# Side-chain replacements in an antibody Fv directed at YuaI

The target was the putative N-acetyltransferase YuaI from Streptomyces.

Target sequence (residues cited without a prefix): MEDAERRRAHLAQADGSVVNLVAEDTGGEVVGWACHGPYRDGELRTCDAELYAICVHPGHVGRGAGQALLAESVVRCAAAGHSRLLLWVLKENGRARRFYERAGFQADGAEEPFEVDGAVIPEVRYARALPR

Starting Fv (heavy chain H: and light chain L:, each numbered sequentially): VH: EVQLVESGGGLVQPGGSLRLSCAASGFWSPRDIMNWVRQAPGKGLEWVSWIPGISNFTYYADSVKGRFTISRDNAKNSLSLQMNSLRDEDTAVYYCARNLILGLFFIMIVWGQGTTVTVSS VL: DIQMTQSPSSVSASVGDRVTITCRASQGDDGDYAWYQQKPGKAPKFLIYATRIRMSGVPSRFSGSGSGTDFTLTISSLQPEDFATYYCLQNEEGLYTFGGGTKVEIK

Computed backbone of the complex, before any changes:
């Protein structure tokens, strides 16, 4: 059931270089979303992309939609000529970190404070090299 | 300081419609997932709906599915909730709330002050 | 469908008391629990995430613990400003499920 029919809906339509992907179930209902584009952290490195967000409909968490979205992001970022796909994840979010690790990402040592409402929550950066 | 301000609450008859708005000041990004959460008088919190950076990926609590529509306008940094076919049990304070984290839905960190919807004859 | 059972629904307590609030989820989770404090007429305030991590600025008398389906919030020495309603939140299976709330009242 590998998702020949659930995938890619319509994407790339965002604005400019930001790409939105959706995952659909076998009935055509959108069950997940991911968003990627150029790495935003002030560097003008056309070699790097960033996964800005990935979300899956609660009833569809597990094997499939999240992995399909991430795989499609990887493919599209590689086709666009990026050298790496980067992302930030909350340091304490063990489930998300394991999800990315299973998909070939590794923590690269960068850590930044994420400030919200007067509080600080640390994020760590993960990276994956992309094929040429 | 990030601020969320809800508006559009009021008194409405059963079967009626109402549109709530939430304006965000300051930061707005495609990483943000926006939520509506409600609280009936004397009751606990009930999550209603969320929307990520695109409008065609939305999720609703069963109690409102088919009657409520969440939408967002990223150019105006605003969130909306269109409420149709209103019922007495939809009477509540409605809060907008913002997730500032990468997917897998972590936490609602920033909340607005709420706007009151009363459904009554 | 995840059900959250939060207990007690209310507790009357005095300043200095130890208060323990419990949430039990109908299905397991590995760390996506959060705790909120709400005072009358105000929006909820975020206290604890990832089961036990206090938000910056939250007093050390608040602590979270638990694993599997059983989670607790403990206030080790209740202060006057702690009289409020407390909610747990689980993001398991991708659903946001609040507990029913625990009202902590002055005795």
């Amino acid at each position: 059931m590998e998702d020949a029919e659930r995938r890619r809906a319509h994407l790339a339509q965002a604005d400019g270089s930001v790409v939105n992907l959706v995952a659909e179930d076998t009935g055509g209902e959108v069950v997940g979303w991911a968003c990627h584009g150029p790495y935003r952290d002030g560097e003008l490195r056309t070699c790097d992309a960033e996964l800005y967000a990935i979300c899956v409909h609660p009833g569809h968490v597990g094997r499939g939609a999240g992995q399909a979205l991430l795989a499609e992001s990887v493919v599209r970022c590689a086709a666009a000529g990026h050298s790496r796909l980067l992302l930030w994840v909350l340091k304490e979010n063990g489930r998300a970190r394991r999800f990315y690790e299973r998909a070939g990402f590794q923590a690269d040592g960068a850590e930044e404070p994420f400030e919200v409402d007067g509080a600080v929550i640390p994020e760590v950066r993960y990276a994956r090299a992309l094929p040429r | 300081e990030v601020q969320l301000v809800e508006s559009g609450g009021g008194l409405v008859q059963p079967g009626g419609s109402l549109r709530l708005s939430c304006a965000a000041s300051g930061f707005w990004s495609p990483r943000d997932i926006m939520n509506w959460v409600r609280q009936a008088p004397g009751k606990g919190l009930e999550w209603v709906s969320w929307i990520p950076g695109i409008s065609n990926f939305t999720y609703y609590a069963d109690s409102v599915k088919g009657r409520f529509t969440i939408s967002r306008d990223n150019a105006k940094n605003s969130l909306s909730l269109q409420m149709n076919s209103l019922r007495d049990e939809d009477t509540a304070v409605y809060y907008c709330a913002r997730n500032l984290i990468l997917g897998l839905f972590f936490i609602m960190i920033v909340w607005g002050q709420g706007t009151t919807v009363t459904v009554s004859s | 469908d995840i059900q959250m059972t939060q207990s007690p629904s209310s507790v009357s307590a005095s300043v200095g008391d130890r208060v323990t609030i419990t949430c039990r989820a109908s299905q397991g989770d590995d760390g996506d629990y959060a705790w909120y404090q709400q005072k009358p007429g105000k929006a909820p305030k975020f206290l604890i995430y990832a089961t036990r991590i206090r938000m910056s600025g939250v007093p050390s008398r608040f602590s979270g613990s638990g694993s599997g389906t059983d989670f607790t919030l403990t206030i080790s020495s209740l202060q006057p400003e702690d009289f409020a309603t407390y909610y747990c939140l689980q993001n398991e299976e991708g659903l946001y499920t609040f507990g029913g709330g625990t009202k902590v009242e002055i005795k």

All structures and binding outcomes described here are computed predictions, with no experimental measurements behind them.

## L:D30->E/L:I53->S/L:E93->D

Taken as a set, L:D30->E/L:I53->S/L:E93->D appeared binding-neutral in the predictions. L:E30 made a backbone hydrogen bond to R95, which the aspartate had only grazed. L:D93 turned marginal contacts into packing on V61 and a salt bridge with R95. However, L:D32 lost its own bridge to R95, and L:S53 gave up most of the isoleucine's contact with E92. The acidic loops may simply have traded partners for the same arginine. The starting design remained the parent.

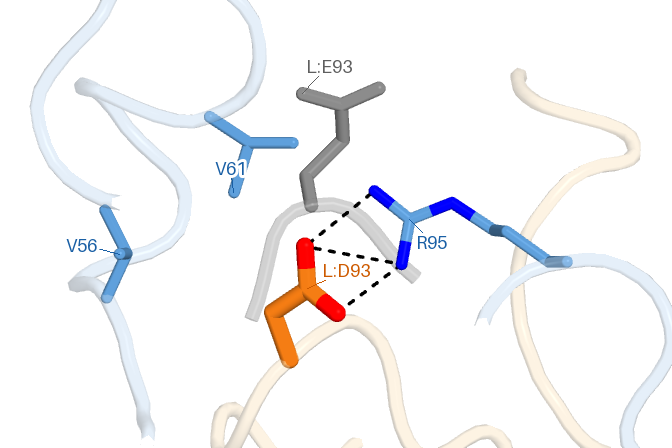
L:E93->D near V56, V61 and R95, with the old binder laid onto the new pose, the old side chain gray, the new one orange and target residues blue. Throughout, dashed lines are the polar contacts of just the one model drawn; the discussion ignores those that don't recur across predictions.

## L:I53->S

Predicted engagement of the target by the L:I53->S mutant persisted essentially unchanged. The CDR-L2 isoleucine had rested against E92, which serine scarcely reached. L:A50 picked up contact with E92 and H:L102 with E123, while the L:D32 salt bridge to R95 disappeared. A bulky side chain at L:53 therefore seemed dispensable in this pose. The parent was kept.

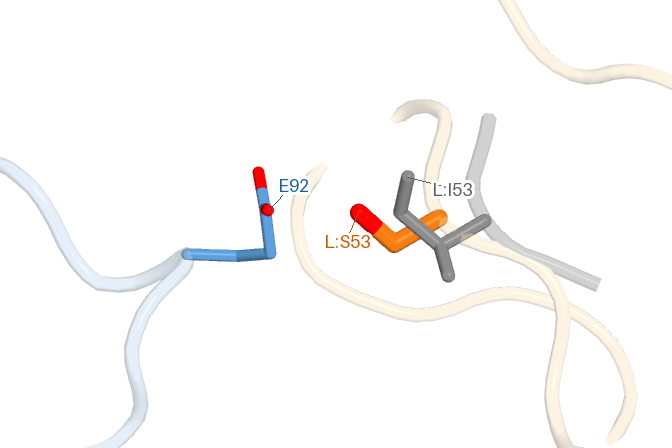
L:I53->S beside target residue E92.

## H:G53->P/H:I54->N/H:L104->F

H:G53->P/H:I54->N/H:L104->F was predicted to be neutral for binding. In CDR-H2, proline lay against W33, which glycine had only brushed. H:N54 kept the isoleucine's contact with N20, added a hydrogen bond to it and also met W33. In CDR-H3, H:104 exchanged packing on A96 for packing on F99. The added contacts brought no clear benefit, and the replacements were not retained.

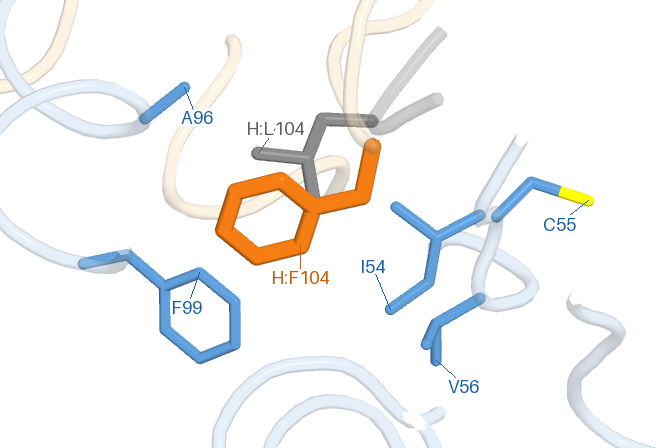
H:L104->F with target residues I54, C55, V56, A96 and F99.

## H:L104->F/L:I53->F/L:G94->V

Taken together, H:L104->F/L:I53->F/L:G94->V appeared to leave modelled binding about where it was. H:F104 met V56 and F99 in place of A96. In CDR-L3, valine reached C55 and V56, whereas glycine had skimmed P58 and V61. L:F53 contacted E92 as isoleucine had. H:L102 gained E123, but the L:D32 bridge to R95 was lost, possibly offsetting the new nonpolar packing. The parent was unchanged.

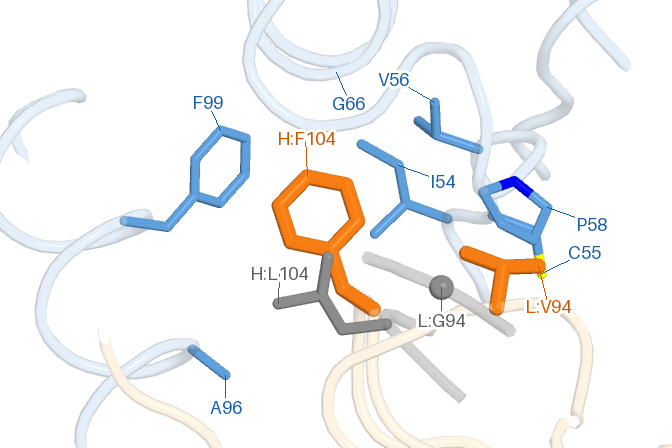
H:L104->F and L:G94->V with target residues including C55, V56, P58, A96 and F99.

## H:R31->K/H:L102->D/L:E93->D

Computed engagement by the H:R31->K/H:L102->D/L:E93->D mutant stayed near that of the parent. In CDR-H1, lysine kept the contact with Y52, avoided the arginine's close approach to the like-charged R40, and paired with E50 instead of E123. H:D102 and L:D93 firmed up slight contacts with V89 and V61, respectively. H:L104 gained V56, and H:F105 gained R95 and A96. These rearrangements gave no net advantage and were not carried forward.

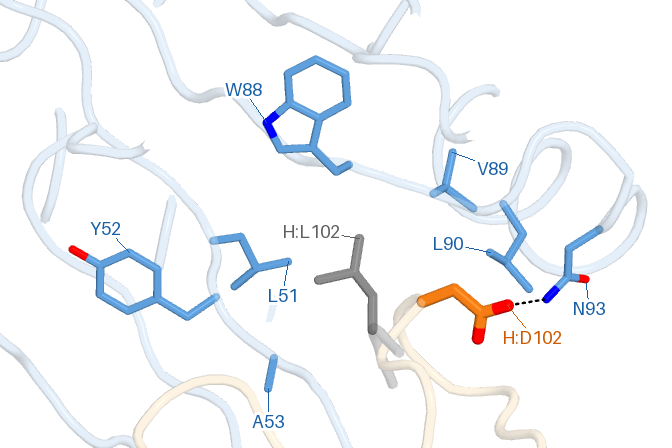
H:L102->D with target residues including W88, V89, L90 and N93.

## H:P30->F/H:L102->D/H:G103->L

H:P30->F/H:L102->D/H:G103->L was predicted to be favorable for binding. H:F30 lay against W33 and C35, where proline had made no stable contact. H:D102 replaced a loosely engaged leucine, packed against V89, L90 and N93, and hydrogen-bonded to N93 and the L90 backbone. H:L103 reached target I54, A96 and F99 and made a backbone hydrogen bond to N93, whereas glycine had only grazed I54. The pose shifted, bringing H:W50 onto P58 and giving L:S56 a hydrogen bond to the V120 backbone.

The same aspartate had lacked these hydrogen bonds in the preceding mutant, so the new hydrophobic side chains may have helped seat it. Individual contributions could not be separated. All three replacements entered the new parent.

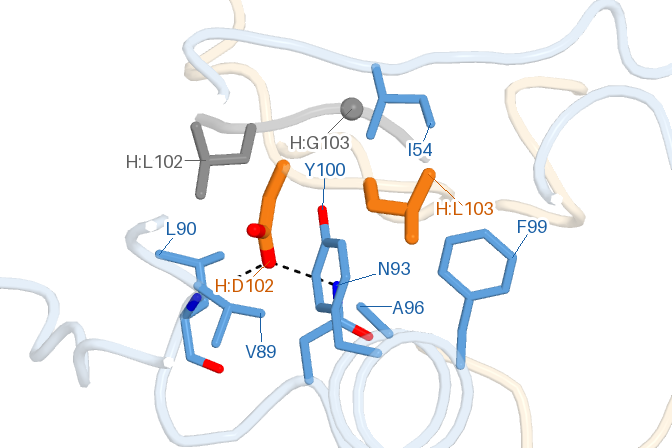
H:L102->D and H:G103->L with target residues I54, V89, L90, N93, A96, F99 and Y100.

## H:F30->V/H:I33->R/H:I54->T

As a group, H:F30->V/H:I33->R/H:I54->T appeared to disfavor predicted binding. Valine lost the phenylalanine's packing on W33 and C35. H:R33 found no lasting partner, where isoleucine had lightly touched C55. H:54 moved its contact from W33 to C35, and H:F57 lost V31. Reduced hydrophobic coverage around W33 was a plausible cause, although the added charge could also have contributed. The parent was retained.

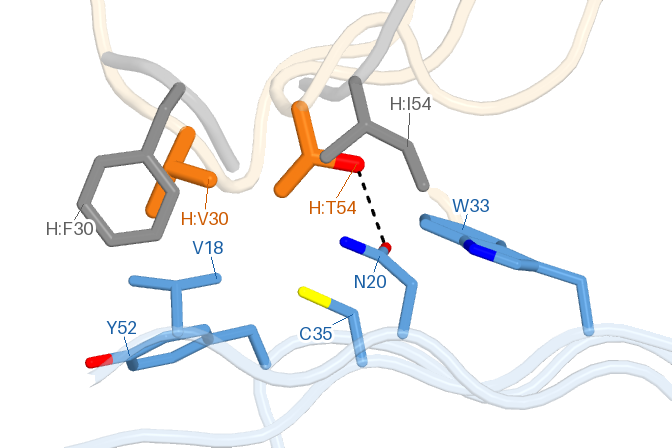
H:I54->T and H:F30->V near V18, N20, W33, C35 and Y52, with the old binder laid onto the new pose.

## H:I33->L/H:I54->D/H:L104->F

Modelled engagement of the target by the H:I33->L/H:I54->D/H:L104->F mutant intensified. H:F104 settled against V61 and the helical residues R95, A96 and F99, whereas leucine had merely brushed R95. H:L33 made no stable contact, and H:D54 loosened the isoleucine's contact with W33. H:W50 moved from P58 to H57, and H:T58 gained a backbone hydrogen bond to that target histidine. The H:L103 contact with A96 and the L:S56 bond to V120 were lost.

The aromatic ring's fit against the helix was the most apparent explanation. However, H:L104->F had also occurred in two neutral mutants, so any benefit probably depended on the shifted pose or accompanying replacements. This mutant became the parent.

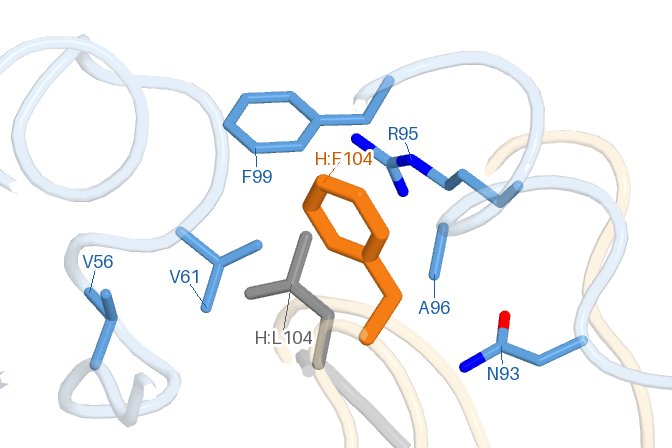
H:L104->F with target residues V56, V61, N93, R95, A96 and F99.

## H:I107->L

H:I107->L was computed to be favorable for binding. This CDR-H3 residue remained peripheral, exchanging a glancing contact with I121 for one with L90, while nearby H:F105 gained packing on E92. The leucine's own contacts did not explain the improvement, though its different branching may have let the loop settle better. The replacement was carried forward.

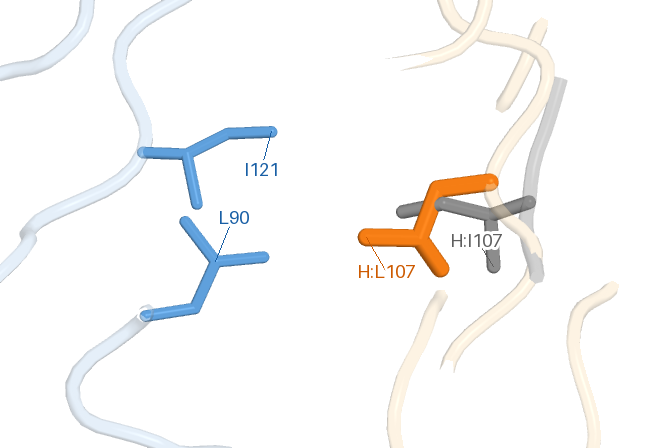
H:I107->L with target residues L90 and I121.

## H:R31->K

Taken on its own, H:R31->K appeared to disfavor binding in the model. Lysine preserved the salt bridge with E123 and added a hydrogen bond to the W88 backbone. Elsewhere, H:D102 gained packing on N93, L:D29 and L:E93 engaged R95, and L:Y96 lost P58. With so much gained, the contacts did not readily account for the decline, but conserving the charge was evidently insufficient. The parent kept arginine.

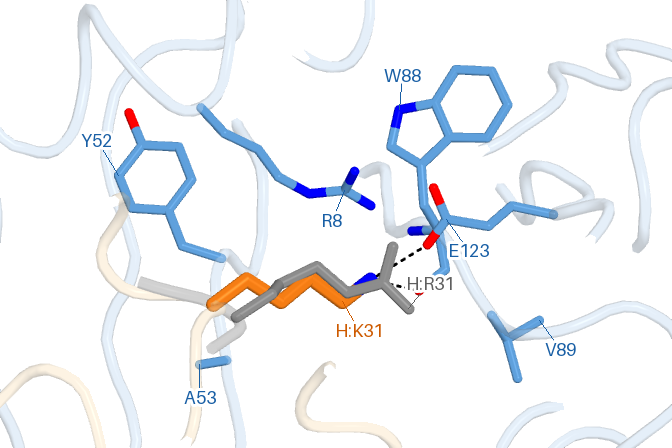
H:R31->K with target residues including Y52, W88, V89 and E123.

## H:F30->S

Predicted engagement by the H:F30->S mutant waned. In the parent, the ring rested on V18, C35 and Y52, whereas serine only skirted W33, C35, R40, Y52 and A53. This single replacement isolated the value of H:F30 and suggested that the largely nonpolar patch needed a large hydrophobic partner, consistent with the absence of stable contacts for proline and valine. Phenylalanine was retained.

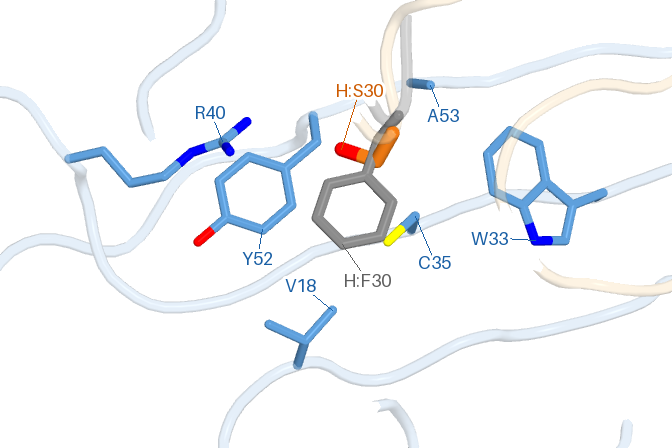
H:F30->S with target residues V18, W33, C35, R40, Y52 and A53.

## H:D32->L/L:E92->Y/L:E93->D

H:D32->L/L:E92->Y/L:E93->D was predicted to be unfavorable for binding. At two previously unengaged positions, H:L32 reached V116 and L:Y92 grazed P58 and R95. L:93 remained marginal near P58 and V61. H:V2 and H:R98 gained contacts with D117, the latter a salt bridge, and H:I109 gained A119. However, H:F57 lost C55, H:I101 lost A53 and L:Y96 lost P58. Gains around V116 to A119 apparently failed to repay the packing lost from A53 to P58. The mutant was set aside.

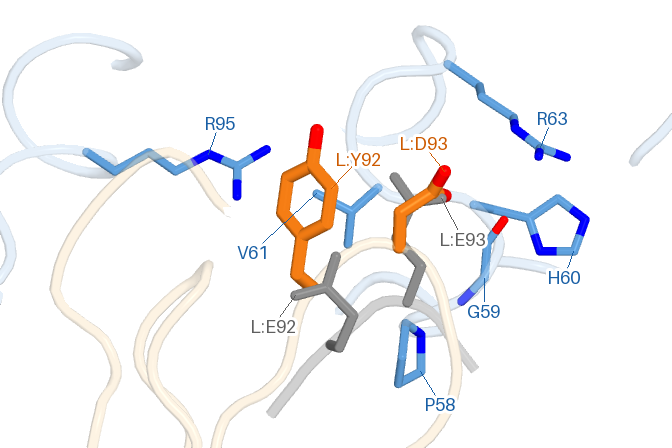
L:E93->D and L:E92->Y with target residues P58, G59, H60, V61, R63 and R95.

## H:W50->S/H:D102->L/L:I53->R

In combination, H:W50->S/H:D102->L/L:I53->R appeared to disfavor predicted binding strongly. Serine lost the tryptophan's packing on C55 and H57. H:L102, whose side chain cannot hydrogen-bond, gave up the aspartate's bonds to L90 and N93 and only brushed L90 and F114. L:R53 lay against E92 much as isoleucine had. The pose shifted, separating H:F30 from V18, H:D54 from W33 and H:T58 from H57. Removing an aromatic and a polar anchor together probably explained the large decline, though their shares were unresolved. The parent stood.

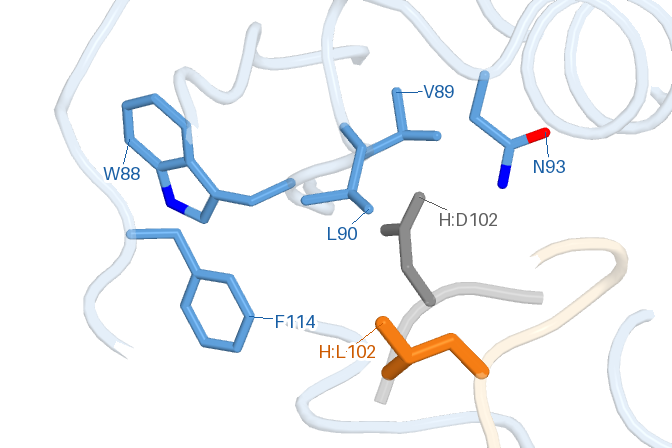
H:D102->L with target residues W88, V89, L90, N93 and F114.

## H:R31->K/H:P52->Y/H:F105->L

Computed engagement by the H:R31->K/H:P52->Y/H:F105->L mutant waned sharply. Lysine left E123 for a bridge with E50 and contact with target Y52. H:Y52 kept the proline's contact with W33 and added A53, while H:L105 held N93 but lost L90 and E92. H:F57 exchanged V31 for V22 and H:L103 gained Y100, but H:W50 lost C55 and H:D54 lost its packing on W33. The bulky tyrosine may have disturbed CDR-H2 while leucine covered less surface, compounding a lysine replacement already unfavorable alone. None was kept.

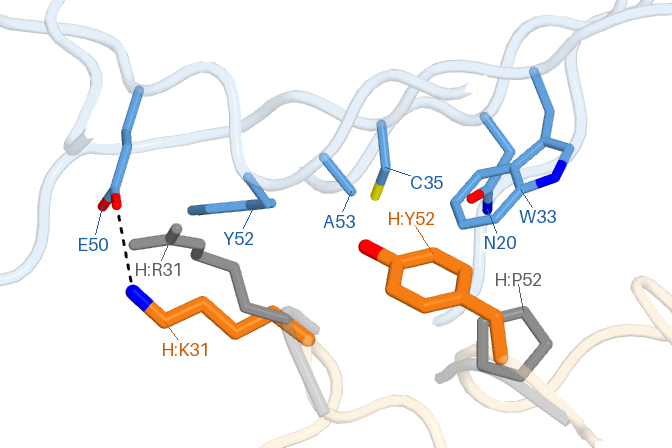
H:R31->K and H:P52->Y near target residues N20, W33, C35, E50, Y52 and A53, with the old binder laid onto the new pose.

## H:L100->F

H:L100->F was modelled as unfavorable for binding. Phenylalanine contacted L90 and F114, just as the CDR-H3 leucine had. H:F106 gained C55, L:S56 gained A119 and L:E93 gained R95, but H:F105 lost E92 and L:Y96 lost P58. The larger ring found no new partner and may have displaced useful packing elsewhere. Leucine was retained.

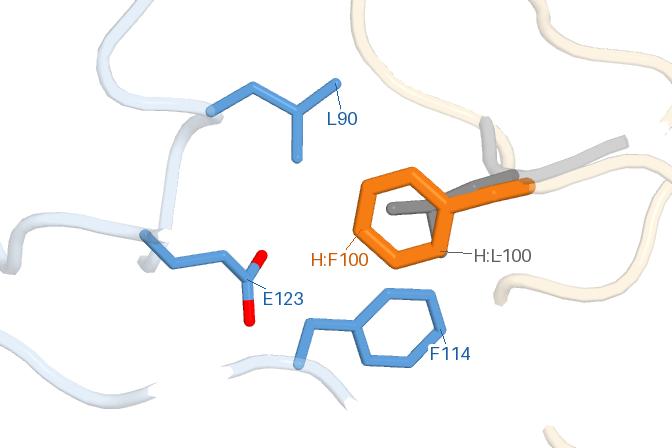
H:L100->F with target residues L90, F114 and E123.

## The resulting design

The best design carried H:P30->F/H:I33->L/H:I54->D/H:L102->D/H:G103->L/H:L104->F/H:I107->L, with the light chain unchanged. It was predicted to bind far better than the starting Fv, and its interface was modelled with confidence.

Final sequence: VH: EVQLVESGGGLVQPGGSLRLSCAASGFWSFRDLMNWVRQAPGKGLEWVSWIPGDSNFTYYADSVKGRFTISRDNAKNSLSLQMNSLRDEDTAVYYCARNLIDLFFFLMIVWGQGTTVTVSS VL: DIQMTQSPSSVSASVGDRVTITCRASQGDDGDYAWYQQKPGKAPKFLIYATRIRMSGVPSRFSGSGSGTDFTLTISSLQPEDFATYYCLQNEEGLYTFGGGTKVEIK

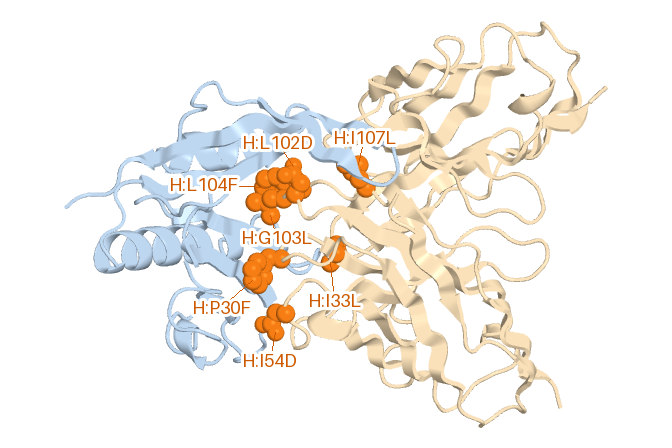
The final complex, with the target pale blue, the binder pale orange and side chains that differ from the start shown as orange spheres.

The predictions favored broad hydrophobic packing by the heavy chain around a few polar anchors. A large ring at H:30 covered V18, C35 and Y52, while H:W50, H:P52, H:F57 and H:Y59 covered V30 to W33 and C55 to P58. In CDR-H3, the favored arrangement combined a hydrogen-bond acceptor at H:102, facing N93 and the L90 backbone, with leucine at H:103 and phenylalanine at H:104 against the F99 helix. H:F105 spanned L90, E92 and N93. Replacements at H:102 to H:105 were tested only in combinations, whereas single replacements supported phenylalanine at H:30, arginine at H:31 opposite E123, and leucine at H:100 and H:107.

The predictions argued against a small residue at H:30, lysine at H:31 and phenylalanine at H:100. The largest losses came from combinations that removed H:W50 with H:D102, or enlarged H:P52 while trimming H:F105. Light-chain replacements brought no clear gain, but the L:Y96 contact with P58 vanished in several weaker mutants and appeared worth preserving.